The target is a ubiquitin-like domain-containing protein from Haladaptatus.

Target sequence (residues named without a prefix): MQIQIRAYGTPRLALEKKRLIVTVDDGATIGDVLSNLADNHGIDANELVVMKDGIHVRQLDREARQLMDGDQLVLADTIDE

Starting antibody Fv (heavy chain H: and light chain L:, each numbered sequentially): VH: QVQLVQSGAEVKKPGSSVKVSCKASGYTFKDYPIHWVRQAPGQGLEWIGYIDPSNGETEYNQKFKDKATITADESTNTAYMELSSLRSEDTAVYYCARENIAFPYWGQGTLVTVSS VL: DIQMTQSPSTLSASVGDRVTITCSASSSVNYVHWYQQKPGKAPKLLIYTTSYLASGVPARFSGSGSGTEFTLTISSLQPDDFATYYCHQNDDDHYTFGQGTKVEVK

The predicted pose of the binder on its target:
């Protein structure tokens, strides 16, 4: 399945673009996609804001939350400054 | 603290040009695009374009493509917007803003007045 | 380009009123952002990604919506809340703002 990544701030710099499509196995979790980004782009999501459908995804929920084909994840630096 | 400090107000004649500066501090300048937004007197907000300081990449609102030129100088942490061939309808406050999901940080604005 | 249309353009209200401002997109967007602006000042981010309050924004502000219809709500209007409010989308990389809603003293 294909997952759209929308990136802001330092994750955007790491991806060298605002948008990226990643291909993962059906039934993949948010954690699986973040592991793919770590392996392929050097992104450390532990210090990032991660959102799905405009909703923050806490670090504990990332490994359990399954994605569907065409879902979008947003990666950004902390906004609360 | 993240800050964007803009250059002072300008009074210009029709047909001239103006270059507005936006000096960034409190963060790593190359990490975030700088956007420019216009607000004409009594009007709403209008996006002009942005620059990515890491590679010099720009994007423009089609309306401003032939009017505005956005540049950046990483050595001084400063973004610039130049407006060419000024007309009276270019009279506005011009803001810079730093993107992170939305625009959490804005400059104080620069009034550009174009009058004969 | 995605057009953002706010309603109403002007709203007269009293302190303590519940205020609702709507923002309609010409095509579906994933989320919108809301800004407050007072005369002579830069816009201030209130809400990002539809429903998340920016740091330091009072809890009386809230946002909701999806698809093409989004709302900003002030549960009990305070004197500091008389201002102009803008919705904003950046889903199509063209960064479109609504035309603004002025909230003024009744």
């Amino acid at each position: 399945m294909q997952i759209q990544i929308r990136a802001y701030g330092t994750p955007r710099l790491a991806l060298e673009k605002k948008r990226l499509i990643v291909t993962v196995d059906d039934g993949a979790t948010i954690g699986d996609v973040l592991s793919n980004l770590a392996d392929n782009h050097g992104i450390d999501a532990n210090e990032l804001v991660v959102m799905k459908d405009g909703i923050h995804v806490r670090q504990l929920d990332r490994e359990a939350r399954q994605l569907m084909d065409g879902d979008q994840l947003v990666l950004a630096d902390t906004i609360d400054e | 603290q993240v800050q964007l400090v803009q250059s002072g107000a300008e009074v210009k004649k029709p047909g001239s040009s103006v270059k507005v500066s936006c000096k960034a501090s409190g963060y790593t300048f190359k990490d975030y695009p700088i956007h420019w937004v216009r607000q004409a007197p009594g009007q709403g907000l209008e996006w002009i374009g942005y620059i990515d300081p890491s590679n010099g990449e720009t994007e423009y609102n089609q309306k401003f493509k032939d009017k505005a030129t956005i540049t950046a100088d990483e050595s001084t942490n400063t973004a610039y917007m130049e407006l060419s061939s000024l007309r009276s309808e270019d009279t506005a406050v011009y803001y810079c803003a730093r993107e992170n999901i939305a625009f959490p940080y804005w400059g104080q604005g620069t009034l550009v007045t174009v009058s004969s | 380009d995605i057009q953002m249309t706010q309603s109403p353009s002007t709203l007269s209200a009293s302190v303590g009123d519940r205020v609702t401002i709507t923002c309609s997109a010409s095509s579906s967007v994933n989320y919108v952002h809301w800004y407050q602006q007072k005369p002579g000042k830069a816009p201030k981010l209130l809400i990002y990604t539809t429903s998340y309050l920016a740091s330091g924004v009072p809890a009386r502000f809230s946002g909701s919506g999806s698809g093409t219809e989004f709302t900003l709500t002030i549960s009990s209007l305070q004197p500091d809340d008389f201002a102009t409010y803008y919705c904003h989308q950046n889903d199509d990389d063209h960064y479109t703002f609504g035309q603004g809603t002025k909230v003024e003293v009744k």

All structures and binding changes here come from a computational model's assessment of predicted interfaces, not from measurement.

## Step 1: H:Y32K and L:Y52I

Q: H:Tyr32 lies against the target's Gly9 and hydrogen-bonds to Asp77, while L:Tyr52 meets Ile55 and His56. What happens when they become lysine and isoleucine?

A: Predicted binding is about the same, so the starting design remains the parent sequence. The lysine forms a salt bridge with Asp77, while the isoleucine loses Ile55 and a hydrogen bond to the His56 backbone. Gain and loss may cancel.

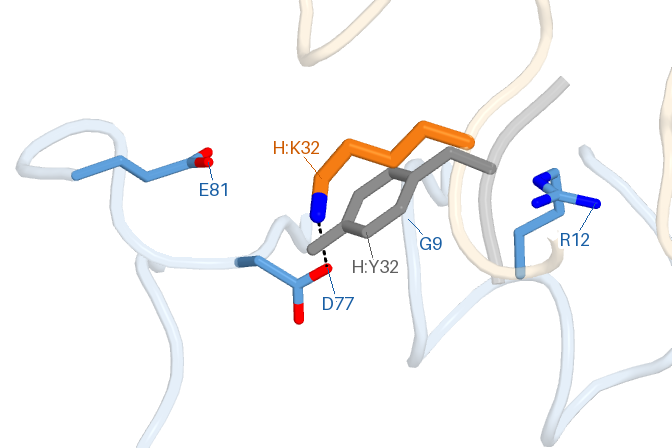
H:Y32K near Gly9 and Asp77, with the old side chain gray, the new one orange and target residues blue. The close-ups each come from a single predicted structure, whose polar contacts are dashed; the text goes by what most predictions agree on, which may be fewer bonds.

## Step 2: L:T49L and L:N90A

Q: L:Thr49 rests against Met51 and Gly54, and the L:Asn90 backbone hydrogen-bonds to Arg6. How do leucine and alanine fare?

A: The pair is predicted to bind far worse and is dropped. The backbone bond survives, but Gly54 contact is lost, and H:Glu99 no longer nestles against Tyr8. Leucine may fit poorly, though neither substitution is tested alone.

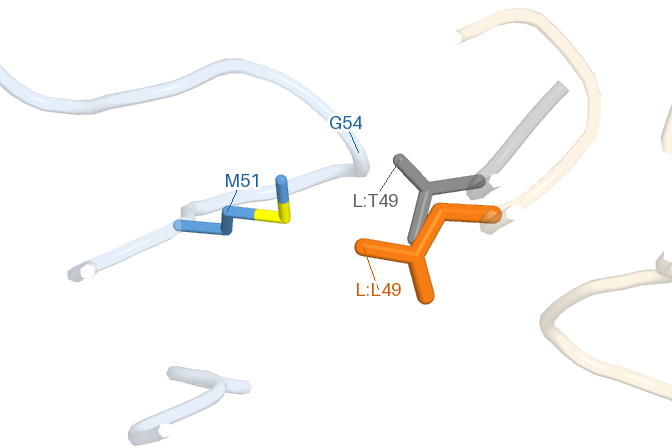
L:T49L beside Met51 and Gly54.

## Step 3: H:Y105H

Q: H:Tyr105, in CDR-H3, only grazes Ile79 and Glu81. Does a smaller ring matter?

A: The model sees little difference, and the parent sequence stays. Histidine settles against Glu81, a chain end probably too mobile to contribute much.

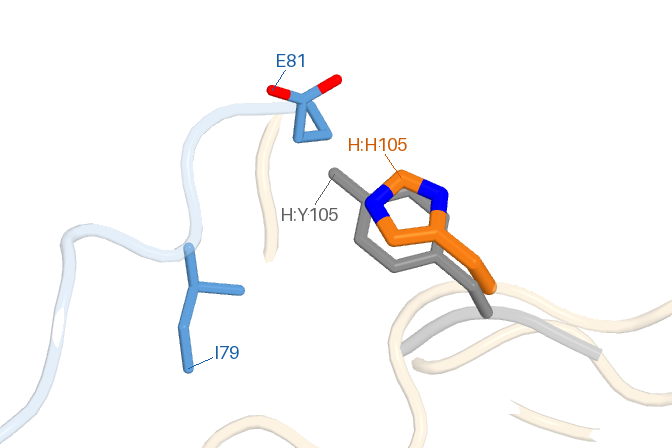
H:Y105H near Ile79 and Glu81.

## Step 4: H:I101F

Q: H:Ile101 sits among Tyr8, Val74, Ala76 and Ile79. What does phenylalanine do in this hydrophobic patch?

A: It is predicted to bind worse, so isoleucine stays. The ring reaches Met51 but gives up Ala76 and Ile79. A branched aliphatic side chain probably matches this surface more closely than a flat ring.

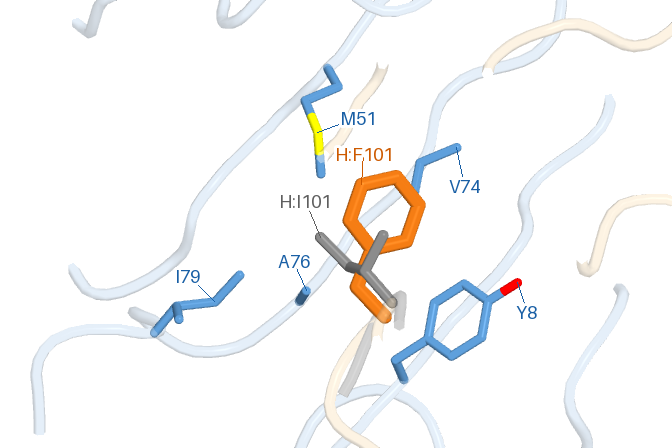
H:I101F among Tyr8, Met51, Val74, Ala76 and Ile79.

## Step 5: H:I101Y and L:Y52K

Q: What if tyrosine enters that patch while lysine replaces L:Tyr52, the partner of Ile55 and His56?

A: Again the design is predicted to bind worse and is discarded. Tyrosine trades Val74 for Met51, and lysine retains His56 without the backbone hydrogen bond. Another poorly fitting ring would agree with step 4, but the lysine may share responsibility.

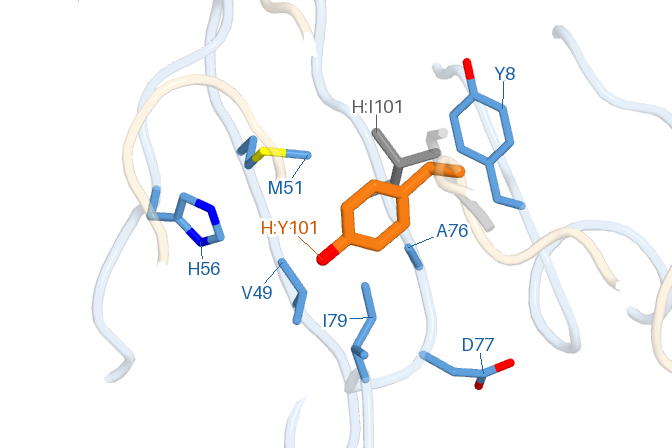
H:I101Y near Tyr8, Met51, Ala76 and Ile79.

## Step 6: H:D31V, L:A54H and L:Y95I

Q: The H:Asp31 backbone hydrogen-bonds to Arg12, L:Ala54 has no lasting contact, and L:Tyr95 hydrogen-bonds to Lys18. What follows from changing all three?

A: This design is predicted to bind better and becomes the parent sequence. Valine lies against Gly9 and Thr10, histidine brushes Ile79 and Asp80, and isoleucine makes no stable contact. Removing a negative charge near Asp77 might help, but the credit cannot be divided.

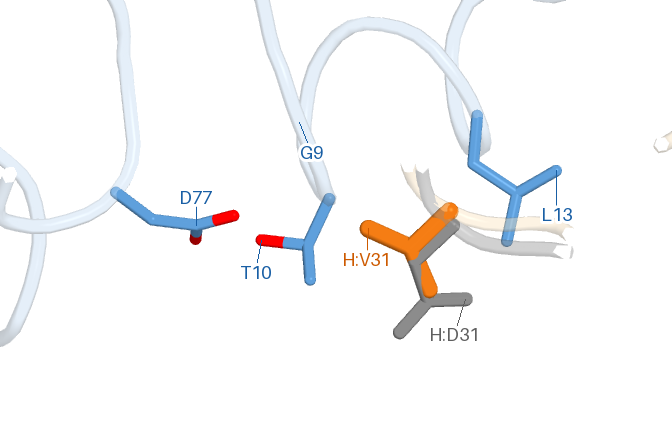
H:D31V near Gly9, Thr10, Leu13 and Asp77.

## Step 7: L:N30P and L:Y48A

Q: L:Asn30 now hydrogen-bonds to Gln72, and the framework residue L:Tyr48 leans on Ile79. How do proline and alanine compare?

A: They are predicted to bind worse and are not kept. Both only skim the target, and L:Tyr52 loses Ile55 and its bond to the His56 backbone. Removing the ring may leave a gap, while proline cannot supply asparagine's hydrogen bond.

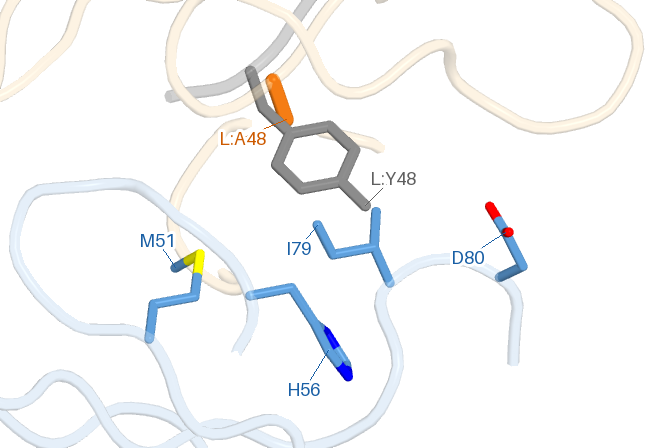
L:Y48A near Met51, His56, Ile79 and Asp80.

## Step 8: H:Y32L, H:S54I and L:Y31R

Q: H:Tyr32 contacts Gly9 and Asp77, H:Ser54 grazes Leu13, and L:Tyr31 sits against Gly54. What is the combined effect of replacing them?

A: The variant is predicted to bind far worse, leaving the parent sequence in place. Leucine abandons Gly9 and Asp77 for Tyr8, and isoleucine meets Arg12 and Leu13. The new arginine hydrogen-bonds to Gln72 but approaches Arg6. Repulsion between these positive charges is a plausible cause, though not an isolated one.

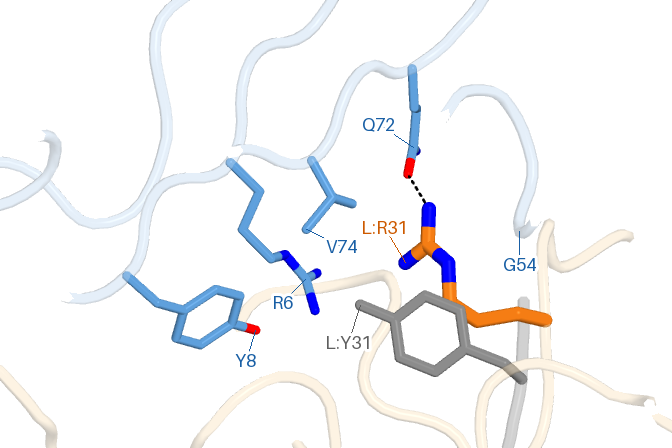
L:Y31R near Arg6, Tyr8, Gly54 and Gln72.

## Step 9: L:D91E and L:D93E

Q: The L:Asp91 backbone hydrogen-bonds to Arg6 and Arg19, and L:Asp93 forms salt bridges with Lys18 and Arg19. Does lengthening both acids matter?

A: Predicted binding hardly moves, and the aspartates stay. Both glutamates engage Arg19, although the links to Arg6 and Lys18 lapse. Charge may count for more than exact reach on this basic surface.

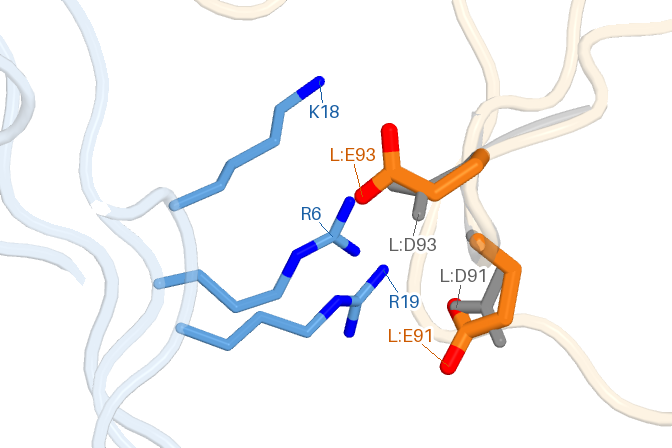
L:D91E and L:D93E facing Arg6, Lys18 and Arg19.

## Step 10: H:V31H and L:D91W

Q: H:Val31 touches Gly9 and Thr10, and L:Asp91 bonds through its backbone to Arg6 and Arg19. What do rings at both positions bring?

A: The pair is predicted to bind worse and is set aside. Histidine loses Gly9 but bonds through its backbone to Arg12. Tryptophan lies along Arg6 and Gln72, while the L:Asn90 bond to Arg6 and the L:Asp93 bridge to Lys18 disappear. Added bulk at either site, or the lost charge, could be responsible.

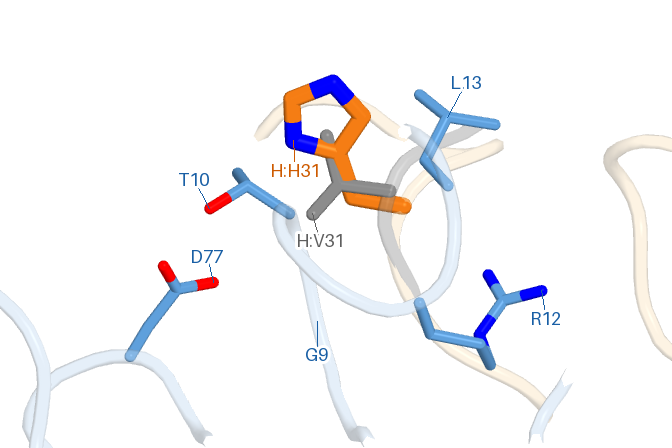
H:V31H near Gly9, Thr10 and Arg12.

## Step 11: H:S54F

Q: H:Ser54, in CDR-H2, scarcely reaches Leu13. What does a large hydrophobic side chain change?

A: Very little, by prediction, so serine stays. Phenylalanine covers Arg12, Leu13 and Glu16, but H:Tyr32 and H:Asn100 lose their hydrogen bonds to Asp77, which may offset the added packing.

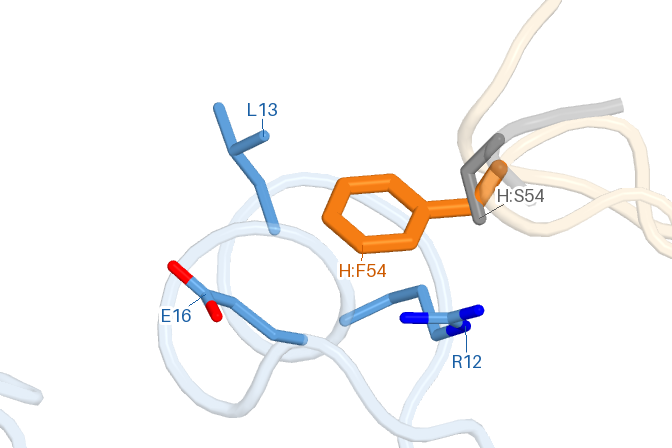
H:S54F near Arg12, Leu13 and Glu16, with the old binder laid onto the new pose.

## Step 12: H:S54A, H:I101L and L:H94S

Q: H:Ser54 brushes Leu13, H:Ile101 now rests on Tyr8 and Ala76, and L:His94 has no regular partner. How does this trio of substitutions fare?

A: It is predicted to bind about as well as the parent sequence, which is retained. Alanine and serine remain peripheral, while leucine holds Tyr8 and Ala76 and adds Met51 and Ile79. The patch seems to accept aliphatic side chains more readily than rings.

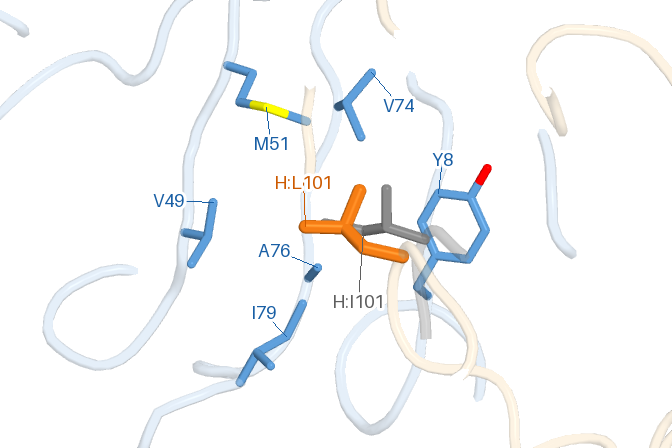
H:I101L among Tyr8, Met51, Ala76 and Ile79.

## Step 13: H:P104A

Q: H:Pro104, in CDR-H3, lies against Ile79. What happens with alanine?

A: No real change in binding is predicted, and proline stays. Alanine only just reaches Ile79, suggesting that this contact contributes little.

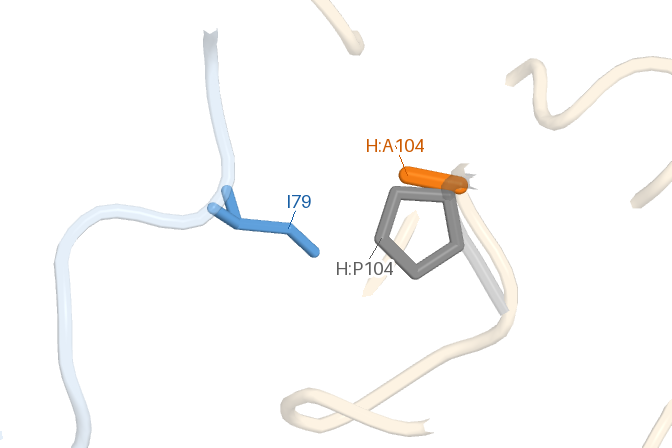
H:P104A beside Ile79.

## Step 14: H:N55D

Q: H:Asn55 makes no consistent contact with the target. Does a negative charge here register?

A: The prediction is essentially level, so the substitution is not adopted. Aspartate also finds no partner, probably lying too far from the target to matter.

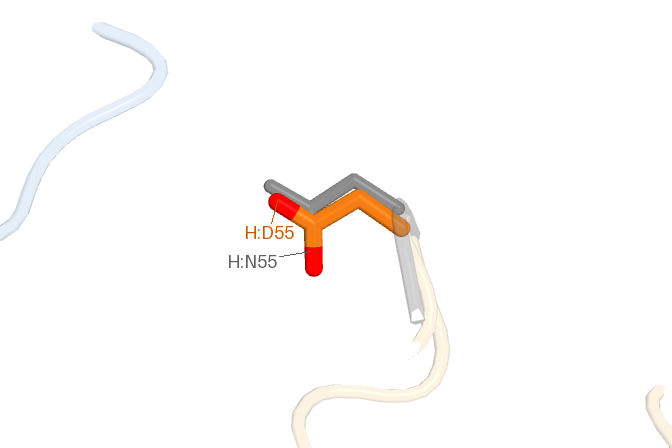
H:N55D, with no target residue close enough to draw.

## Step 15: H:P104S

Q: What if polar serine replaces H:Pro104 against Ile79?

A: Predicted binding is again similar, and the parent sequence stands. Like alanine, serine makes only glancing contact, so the proline ring appears dispensable.

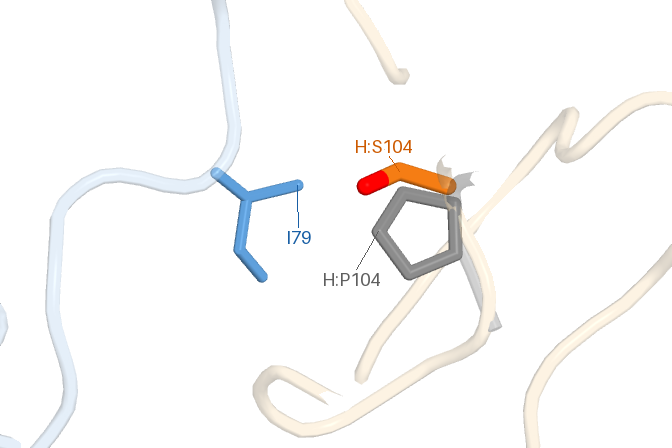
H:P104S beside Ile79.

## Step 16: L:N30K

Q: L:Asn30, in CDR-L1, hydrogen-bonds to Gln72. How does a longer, positively charged side chain compare?

A: Lysine is predicted to bind better and joins the parent sequence. It forms a salt bridge with Asp53 and a hydrogen bond to the Gly70 backbone. Its reach and charge probably suit these acidic loops, and as the only substitution it earns the credit.

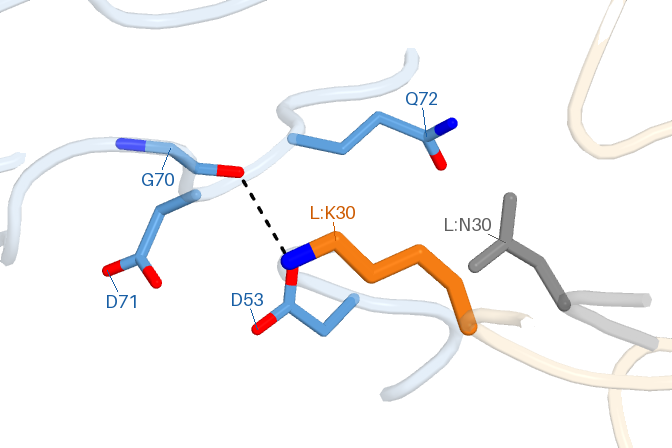
L:N30K near Asp53, Gly70, Asp71 and Gln72.

## Step 17: H:V31G and H:P104A

Q: In this parent sequence, H:Val31 touches Gly9 and Leu13, and H:Pro104 has no persistent contact. What comes of shrinking both?

A: The design is predicted to bind better, and both substitutions are carried forward. Glycine makes a backbone-to-backbone hydrogen bond with Gly9, alanine meets Asp80, and H:Pro33 gains contact with Tyr8. Glycine may let CDR-H1 settle closer. Alanine alone changed little in step 13, but that was in a different parent sequence, so the cause remains uncertain.

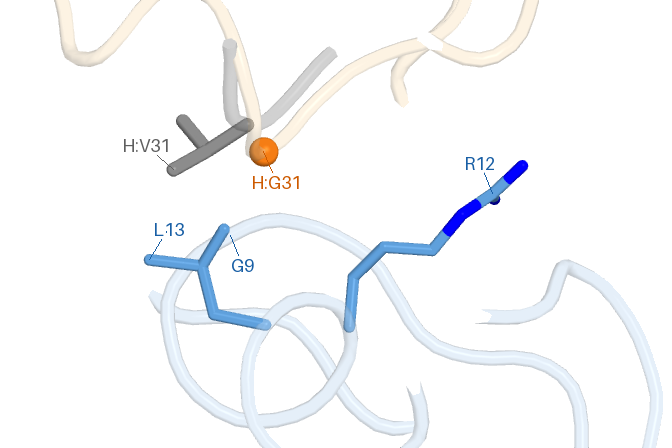
H:V31G near Gly9, Arg12 and Leu13.

## Step 18: L:S55M and L:D91E

Q: L:Ser55 touches Glu81, and the L:Asp91 backbone hydrogen-bonds to Arg6. What do longer side chains do?

A: They leave predicted binding about where it was, and neither is kept. Methionine still meets Glu81, and glutamate adds a backbone bond to Arg19. Neither side chain finds a new partner, which may explain the tie.

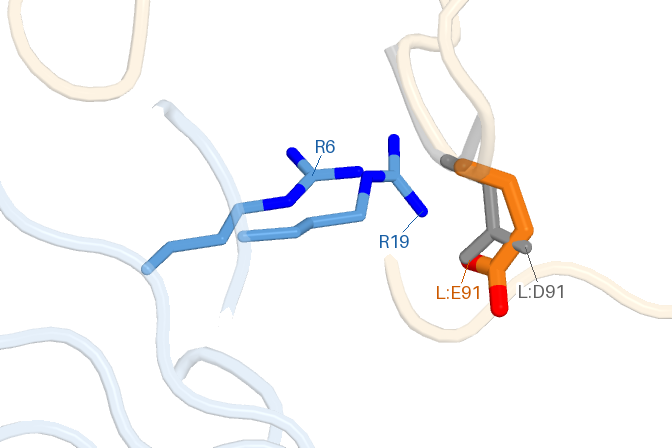
L:D91E near Arg6 and Arg19.

## What the target wants

The best design comes from step 17. It carries H:D31G, H:P104A, L:N30K, L:A54H and L:Y95I, and is predicted to bind far better than the start, with a confidently modelled interface.

Final sequence: VH: QVQLVQSGAEVKKPGSSVKVSCKASGYTFKGYPIHWVRQAPGQGLEWIGYIDPSNGETEYNQKFKDKATITADESTNTAYMELSSLRSEDTAVYYCARENIAFAYWGQGTLVTVSS VL: DIQMTQSPSTLSASVGDRVTITCSASSSVKYVHWYQQKPGKAPKLLIYTTSYLHSGVPARFSGSGSGTEFTLTISSLQPDDFATYYCHQNDDDHITFGQGTKVEVK

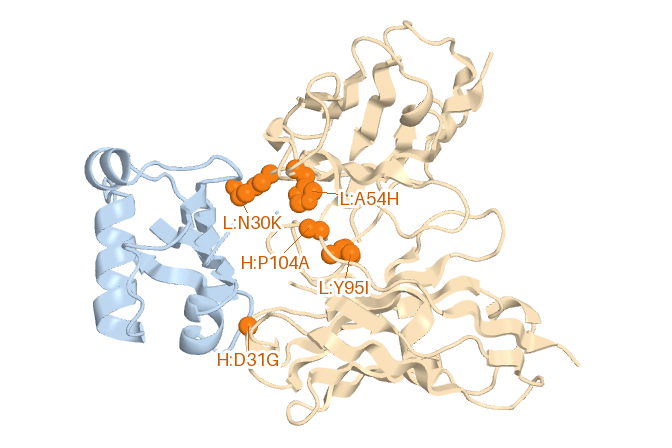
The final complex, with the target pale blue, the binder pale orange and side chains that differ from the start as orange spheres.

The predictions favor an aliphatic side chain, isoleucine or perhaps leucine, at H:101 against the hydrophobic patch around Tyr8 and Val74. They favor lysine at L:30 for Asp53 and the Gly70 backbone, and, less certainly, glycine at H:31 beside Gly9. Acids face the target's arginines, with H:Asp52 at Arg12 and L:Asp93 at Arg19, and glutamate is tolerated at L:91 and L:93. L:Tyr31, L:Tyr48, L:Thr49 and L:Tyr52 cover the stretch from Met51 to His56 and seem worth preserving, although they were only changed alongside other residues. H:54 and H:104 are permissive.

The predictions argue against an aromatic ring at H:101. With less certainty, because substitutions came together, they also disfavor a positive charge at L:31 near Arg6, leucine at L:49, removal of the L:Tyr48 ring, and bulky rings at H:31 or L:91.